Minibinder variants against an Acetobacteraceae lytic transglycosylase domain-containing protein

The target was a lytic transglycosylase domain-containing protein from Acetobacteraceae.

Target sequence: MTDLPPCAAVAADAYHVPSAIIAHVVENSGQRGIGVMRIDPGWLPILERAGFDPTLVRDDVCMNIAAGAWILAWAGAGGHGGQPHQHEAPPPARPLPGALSTCVTRAAAHYHIPEVLFRAILLTEGGAVGRISRNPNGSYDMGPAQVNSTHLAELAHFGITRDELINDGCLNLHVGAWILARELDGHTPAEPGEFWRRVGNYNSRTPKLNQAYQRKVWRNASIAAQSQSHGPS

Starting binder sequence: SLDEEVEEQIEKILKAFKGSKDKEGAENFSFFVKVYRLSGKKYIKEHIKQLKTVIAGTKDEEIKELMKELLELMEEYKDEVDDNN

Here is the predicted structure of the unmutated complex.
């Protein structure tokens, strides 16, 4: 814990991440990833747009730590709203079938989004081929990525039908990745809180629901990281 | 325009698959077309990569040649997009 370079404290302060979390990530080396923070290479396009030089993220300990801290930063983490911090038991995750896992990797690569982030979203959604989940507002979510029915008119314009979204797992995953990429598209904010708010927009633009979703995705990111190969293959 | 040439070639290939016994090739190409139309020219490099895979897996040799013509159009389109950036 005392072996971190001084730049770790600077990164912790800059991104409001406890230094102990950074130390814990550095100490848990044993998984592949870029540098001491074990950054999934799929983050590099996002980090570059946020102002990080990908070469320095790979080769410079301090830039790597700053980039990792940027990824770790999460607005509203820790539940400081005076609410109970009790975590109800998470519902059982539904594992993706192996054939769909290949499609997840391909879709994430196609849209230049971090695969571990997309897998965390998929775990959070708990979808499956053939699954329809109804929402209180009368809309519904379809398939492994739980694509919302509000997209149906736009997708029909591209020749993608409701039945395909429900029953074609790989097409559904591609559409889900496309939705996430659109939420992240244009520019990556330098501030991690705005980035994570855009991740939360996959579920809801309502701030309270969005922040709750961010926490679920964050918790599922460690599960998703354990279940996949590191780096580009 | 190159946009129009790409779409014309896509429709030609879709029509050709209607008479083909290569159902897996038809399904793979239909998926490619949906992804291309969904995500557009922003992802032209990724579409080229996907099309090469579809060509390699297509068993109908006449249609495979039509796809190679589409690939050439898309490579030319990529060069145009790169020049405008």
């Amino acid at each position: 814990m005392t072996d971190l370079p001084p730049c770790a404290a600077v990164a912790a302060d800059a991104y409001h991440v406890p230094s102990a979390i950074i130390a814990h990530v550095v100490e848990n080396s044993g998984q592949r990833g870029i540098g001491v923070m074990r950054i999934d290479p799929g983050w590099l396009p996002i980090l570059e747009r946020a102002g990080f030089d990908p070469t320095l993220v790979r080769d410079d300990v301090c830039m790597n730590i700053a980039a990792g801290a940027w990824i770790l930063a999460w607005a509203g983490a820790g539940g400081h709203g005076g609410q109970p911090h009790q975590h109800e038991a998470p519902p059982p995750a539904r594992p993706l079938p192996g054939a769909l896992s290949t499609c997840v990797t391909r879709a994430a690569a196609h849209y230049h989004i971090p695969e571990v982030l997309f897998r965390a979203i998929l775990l959070t959604e708990g979808g499956a081929v053939g699954r329809i989940s109804r929402n209180p507002n009368g809309s519904y979510d379809m398939g492994p990525a739980q694509v919302n029915s509000t997209h149906l008119a736009e997708l029909a314009h591209f020749g993608i039908t409701r039945d395909e979204l429900i029953n074609d797992g790989c097409l559904n995953l591609h559409v889900g990745a496309w939705i996430l990429a659109r939420e992240l598209d244009g520019h990556t904010p330098a501030e991690p809180g705005e980035f994570w708010r855009r991740v939360g927009n996959y579920n809801s633009r309502t701030p309270k629901l969005n922040q709750a979703y961010q926490r679920k995705v964050w918790r599922n990111a460690s599960i998703a990281a354990q279940s996949q190969s590191h780096g580009p293959s | 325009s190159l946009d129009e040439e790409v779409e014309e070639q896509i429709e030609k290939i879709l029509k050709a698959f209607k008479g083909s016994k290569d159902k897996e090739g038809a399904e793979n190409f239909s998926f490619f077309v949906k992804v291309y139309r969904l995500s557009g020219k922003k992802y032209i490099k990724e579409h080229i990569k996907q099309l090469k895979t579809v060509i390699a897996g297509t068993k109908d040799e006449e249609i495979k040649e039509l796809m190679k013509e589409l690939l050439e159009l898309m490579e030319e389109y990529k060069d145009e997009v790169d020049d405008n950036n």

Every structure and effect described here came from computational prediction, and none was measured.

Trial 1 made the swap Thr53Glu in the starting binder, which served as the first reference, and predicted binding improved. Thr53, on the binder's helix 3, had no steady contact with the target, while the glutamate just grazed target Arg106. Attraction between the opposite charges may have helped, although so faint a contact was thin evidence. This variant became the reference.

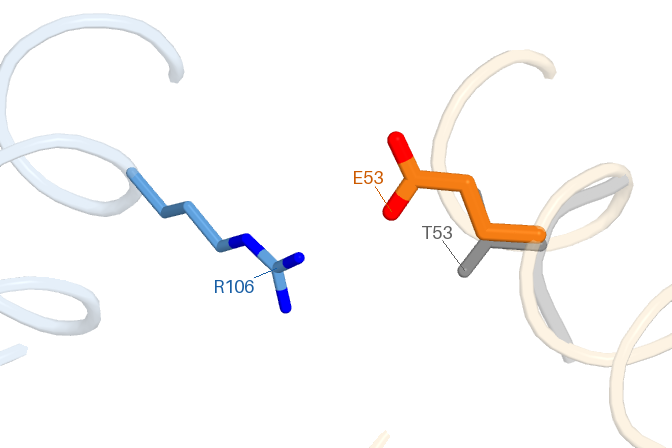
Thr53Glu beside target Arg106, with the old side chain in gray, the new one in orange and the target in blue. Each close-up shows one of several predicted models, with close polar atoms joined by dashes; the text counts only contacts that most of the models share.

In trial 2, Ser39Phe was a large loss for predicted binding. In the reference, Ser39 on helix 2 lay against target Tyr111 and hydrogen-bonded to target His110. With phenylalanine there, the binder could not be placed reliably on the target, possibly because the ring needed more room than the site offered. The swap was dropped.

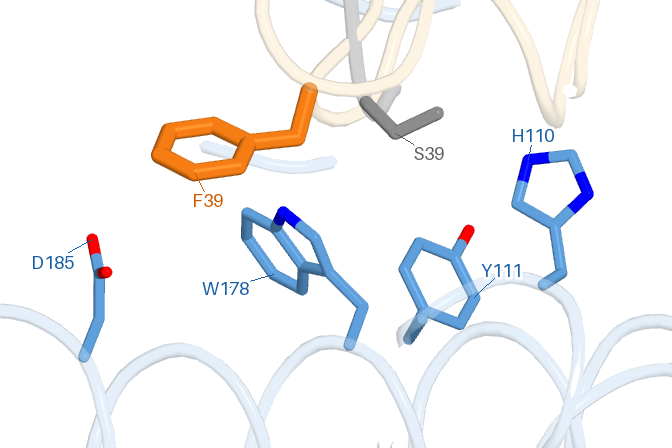
Ser39Phe with target His110, Tyr111, Trp178 and Asp185.

Trial 3 considered Leu38Lys, which was predicted to worsen binding sharply. Leu38, on helix 2, had nestled among target Phe158, Ile160, Val175 and Trp178, and the lysine variant gave no dependable bound arrangement. Burying a charge in that hydrophobic patch would probably have cost more in lost hydration than the surroundings could repay. Leucine stayed.

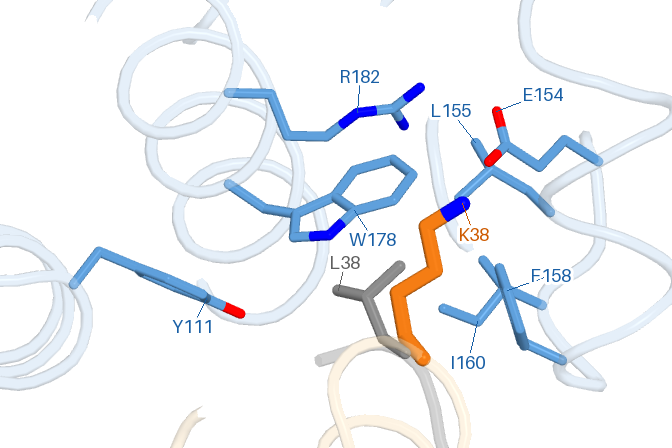
Leu38Lys laid onto the reference pose, among target residues including Phe158, Ile160 and Trp178.

The Val35His + Arg37Asp + Tyr43Ser variant of trial 4 fell far short of the reference in modelled binding. On helix 2, Val35 had touched target His174 and Arg37 had leaned on target Phe158, while Tyr43 in the following loop had met target His110 and Tyr111. The variant's position on the target was uncertain, and it was set aside. Lost nonpolar packing was a plausible cause, but no single swap could be blamed.

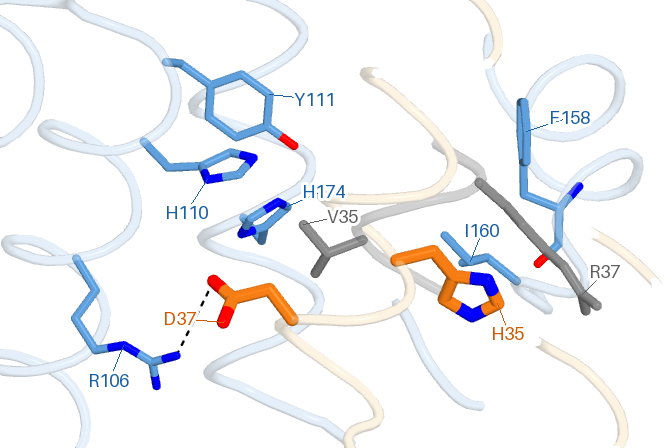
Val35His and Arg37Asp near target residues including His110, Phe158 and His174.

Trial 5, Val35Leu + Ser39Asp + Tyr43Asn, amounted to a large predicted setback. Leu35 kept valine's contact with target His174, while Asp39 met target Trp178 in place of His110 and Tyr111. Asn43 traded tyrosine's packing for hydrogen bonds to target His110, including its backbone. Binder Leu38 also lost target Val175, and binder Glu46 lost its hydrogen bond to target His112. The new polar bonds apparently did not cover these losses, though the swaps' effects could not be separated. None was kept.

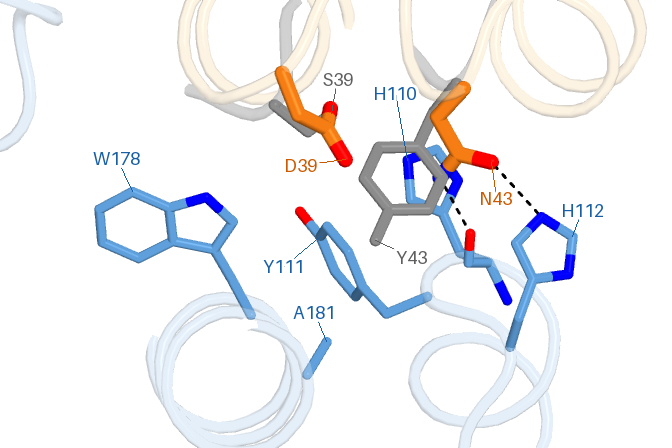
Tyr43Asn and Ser39Asp with target His110, Tyr111, His112, Trp178 and Ala181.

With Lys34Phe in place for trial 6, the binder was expected to bind far worse. Lys34, on helix 2, had formed a salt bridge with target Glu164 and rested along target Ile160 and Leu171. The variant yielded no trustworthy complex and was discarded. Lysine offers both a nonpolar stem and a charged tip, and a rigid, neutral ring probably could not fill both roles.

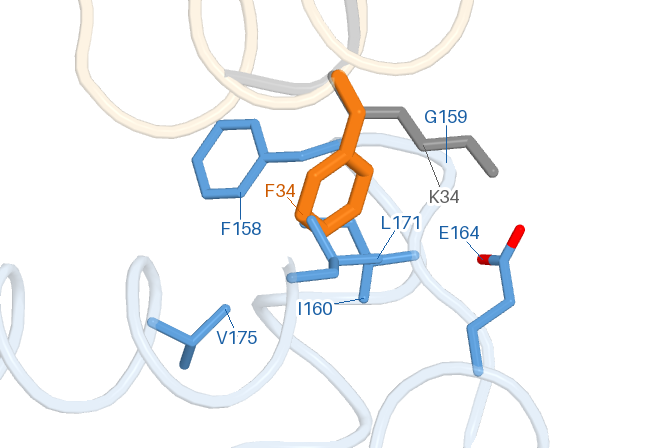
Lys34Phe laid onto the reference pose, near target residues including Ile160, Glu164 and Leu171.

In trial 7, Phe31Leu was roughly neutral for predicted binding. Phe31, on helix 2, had covered target Cys170, Leu171 and His174, and leucine kept Cys170 and Leu171. Binder Val35 and His47 gained contact with target His110, while binder Ser39 lost its hydrogen bond there and binder Arg37 left target Phe158. A smaller hydrophobic side chain seemed sufficient, but the reference retained phenylalanine.

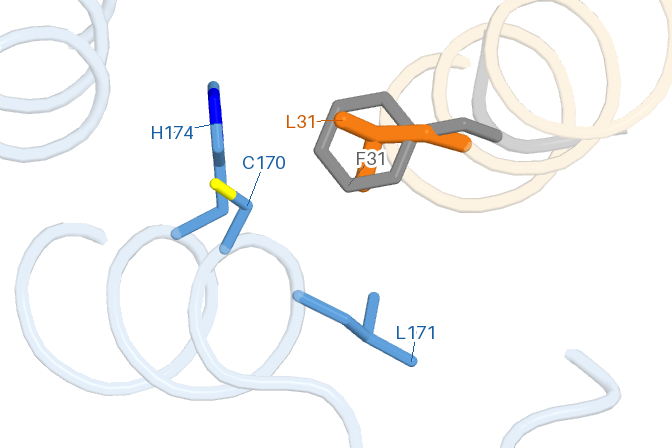
Phe31Leu with target Cys170, Leu171 and His174.

Trial 8 turned to Tyr43Leu, which weakened modelled binding. Leucine in this loop position still reached target Tyr111 but no longer His110. Binder Ser39 lost its contacts with both, and binder Leu38 lost target Val175, although binder Val35 and His47 now touched target His110. The broad tyrosine ring may have helped seat the neighboring helix, and it was retained.

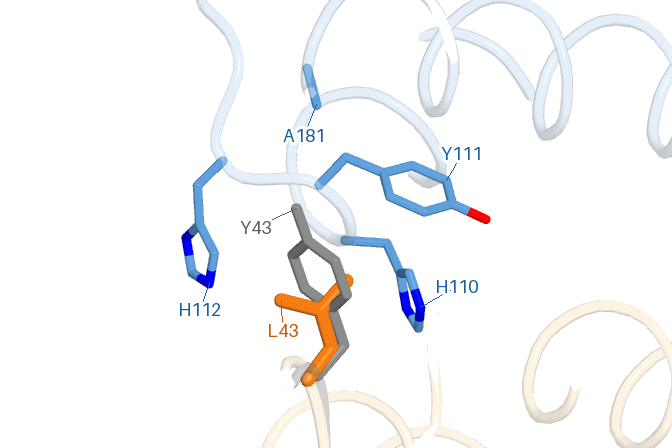
Tyr43Leu with target His110, Tyr111, His112 and Ala181.

The Glu46Gly variant of trial 9 about matched the reference in computed binding. Glu46, on helix 3, had lain against target His110 and His112 and hydrogen-bonded to the latter, whereas glycine only brushed His110. Binder His47 gained packing against target His110, and binder Ser39 lost its hydrogen bond to it. The glutamate's contacts appeared dispensable, or were offset by the shift. The reference was unchanged.

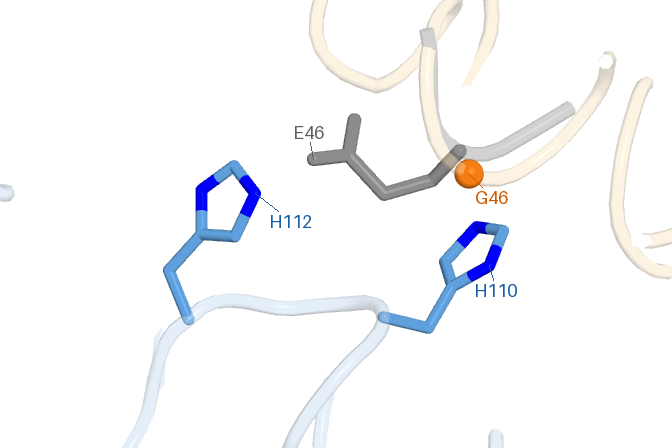
Glu46Gly with target His110 and His112.

For Glu46Gln in trial 10, the prediction was a setback. Glutamine stayed against target His110 but lost His112. Binder Lys34 also slipped off target Ile160, and the hydrogen bond from binder Ser39 to target His110 disappeared. Since glycine had been tolerated, losing the charge or the His112 bond could not alone explain the result. The swap was not kept.

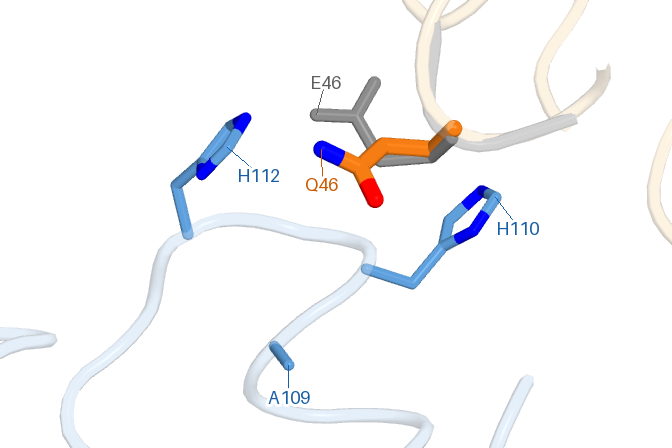
Glu46Gln with target Ala109, His110 and His112.

Carrying Glu46Lys in trial 11, the binder was predicted to bind much more weakly. Lysine still lay against target His110 and His112, and it exchanged the hydrogen bond to His112 for one to the backbone of target Ala109. These contacts did not explain so large a drop. Taken with glycine and glutamine, the result suggested that a long side chain suited this spot when negative, less when neutral and least when positive. Glutamate stayed.

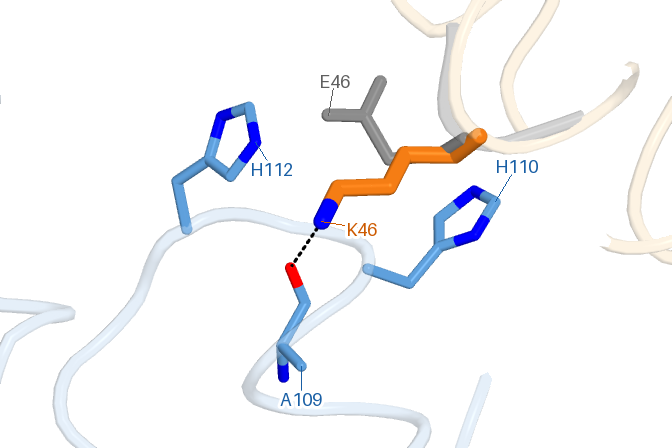
Glu46Lys with target Ala109, His110 and His112.

In trial 12, Lys34Thr + Arg37Phe + Ser39Tyr was a heavy loss for modelled binding. These helix 2 swaps replaced the binder residues that paired with target Glu164, leaned on Phe158 and fitted beside His110 and Tyr111. No convincing bound structure emerged, and the variant was dropped. Removing the charge at 34 and adding a ring at 39 both echoed earlier losses, though this trial isolated neither.

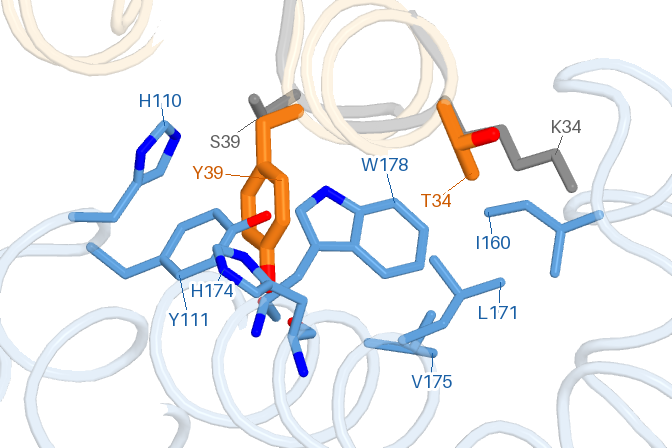
Ser39Tyr and Lys34Thr laid onto the reference pose, near target residues including His110, Tyr111, Ile160 and Leu171.

Trial 13 took Tyr43Asn alone, which lowered predicted binding. Asparagine touched target His110 and hydrogen-bonded to its backbone, but gave up target Tyr111. As with leucine at 43, binder Ser39 lost its contacts with both residues while binder His47 gained His110. Each replacement kept only part of what the tyrosine had spanned, which may be why both fell short. The reference kept Tyr43.

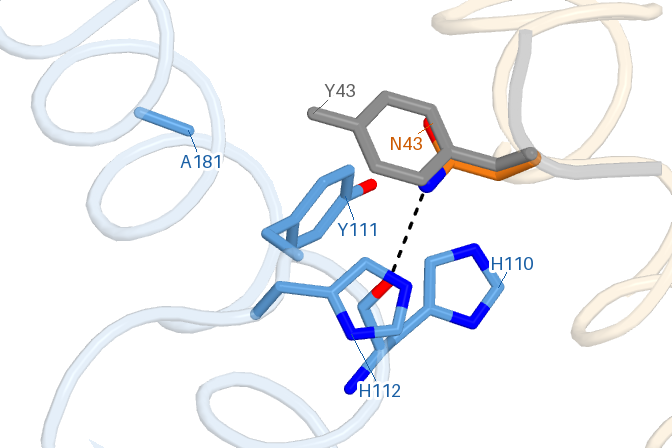
Tyr43Asn with target His110, Tyr111, His112 and Ala181.

The Lys34Ile variant of trial 14 greatly underperformed the reference in expected binding. Isoleucine could in principle have suited target Ile160 and Leu171, but it could not replace the salt bridge to target Glu164, and the binder found no well-defined placement. With aromatic and aliphatic replacements faring alike, lysine's charge looked important. The swap was discarded.

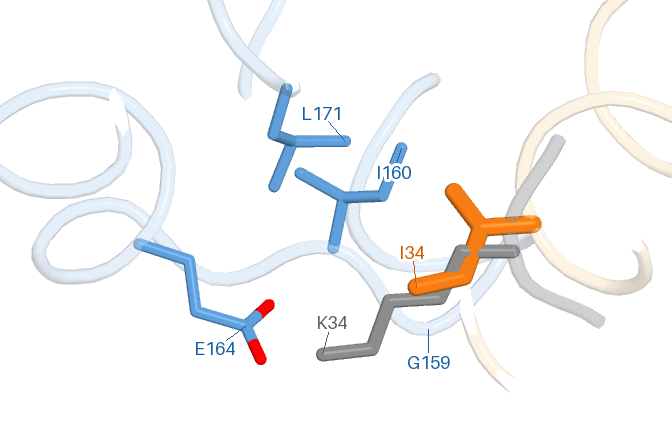
Lys34Ile with target Gly159, Ile160, Glu164 and Leu171.

Trial 15, Glu4Asp + Glu27Lys + Lys78Glu, came out as a roughly neutral change in the prediction. These positions, on binder helices 1, 2 and 4 respectively, made no lasting target contact before or after, which probably explained the tolerance even of reversed charges. Binder Arg37 lost its contact with target Phe158 at no evident cost. The reference stood.

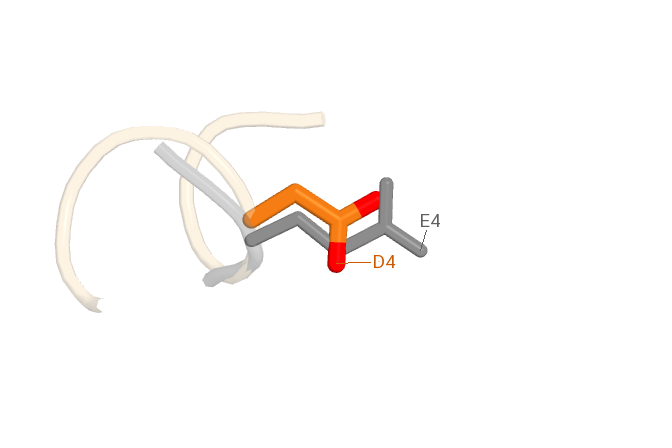
Glu4Asp, with no target residue near enough to be drawn.

With Leu38Met in trial 16, the binder was predicted to bind better. Methionine kept leucine's contacts with target Phe158, Ile160, Val175 and Trp178 and also reached target Leu155. Its longer, flexible side chain probably filled the hydrophobic patch more fully, without the charge that lysine had brought. The gain came even though binder Ser39 lost its hydrogen bond to target His110. This variant, which also carried Glu53, became the reference.

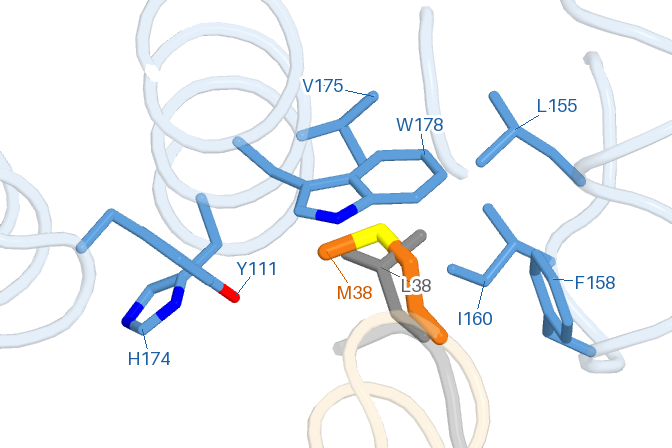
Leu38Met among target residues including Leu155, Phe158, Ile160, Val175 and Trp178.

In trial 17, His47Asn + Gln50Leu + Asp83Ala was a gain for predicted binding. On helix 3, His47 and Gln50 had only skimmed target His110. Asn47 now hydrogen-bonded to it, while Leu50 made no steady contact, and position 83 on helix 4 had none in either form. Binder Tyr43 lost its contact with target His110. The new hydrogen bond was a plausible contributor, but no swap was tested alone. All three were carried forward.

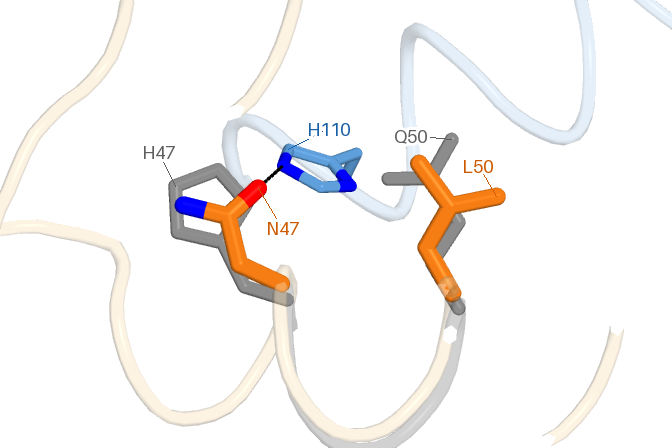
His47Asn and Gln50Leu beside target His110.

The best design overall was the trial 17 variant, carrying Leu38Met + His47Asn + Gln50Leu + Thr53Glu + Asp83Ala. It was predicted to bind far better than the starting binder, with a confidently modelled interface.

Final binder sequence: SLDEEVEEQIEKILKAFKGSKDKEGAENFSFFVKVYRMSGKKYIKENIKLLKEVIAGTKDEEIKELMKELLELMEEYKDEVDANN

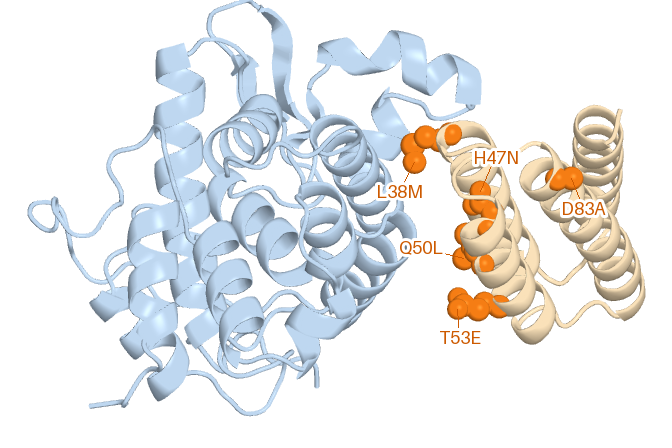
The whole final complex, with the target in pale blue, the binder in pale orange and the side chains that differ from the start as orange spheres.

The predictions favored an interface carried by the binder's helix 2 and the loop after it. Position 38 called for a hydrophobic side chain, with methionine the best tried, against target Leu155, Phe158, Ile160, Val175 and Trp178. Position 34 favored lysine paired with target Glu164, while a small serine at 39 and an aromatic tyrosine at 43 did best beside target Tyr111. Position 31 accepted phenylalanine or leucine. Binder Val35 against target His174 and the salt bridge from binder Lys42 to target Asp185 were present in both the starting and final designs, but neither was tested alone.

On helix 3, the predictions favored glutamate at 53 near target Arg106 and accepted glutamate or glycine at 46. Asn47, bonded to target His110, was supported only in combination with Leu50 and Ala83. The changes to avoid were lysine at 38, a hydrophobic replacement at 34, a bulky ring at 39, loss of the ring at 43, and glutamine or especially lysine at 46.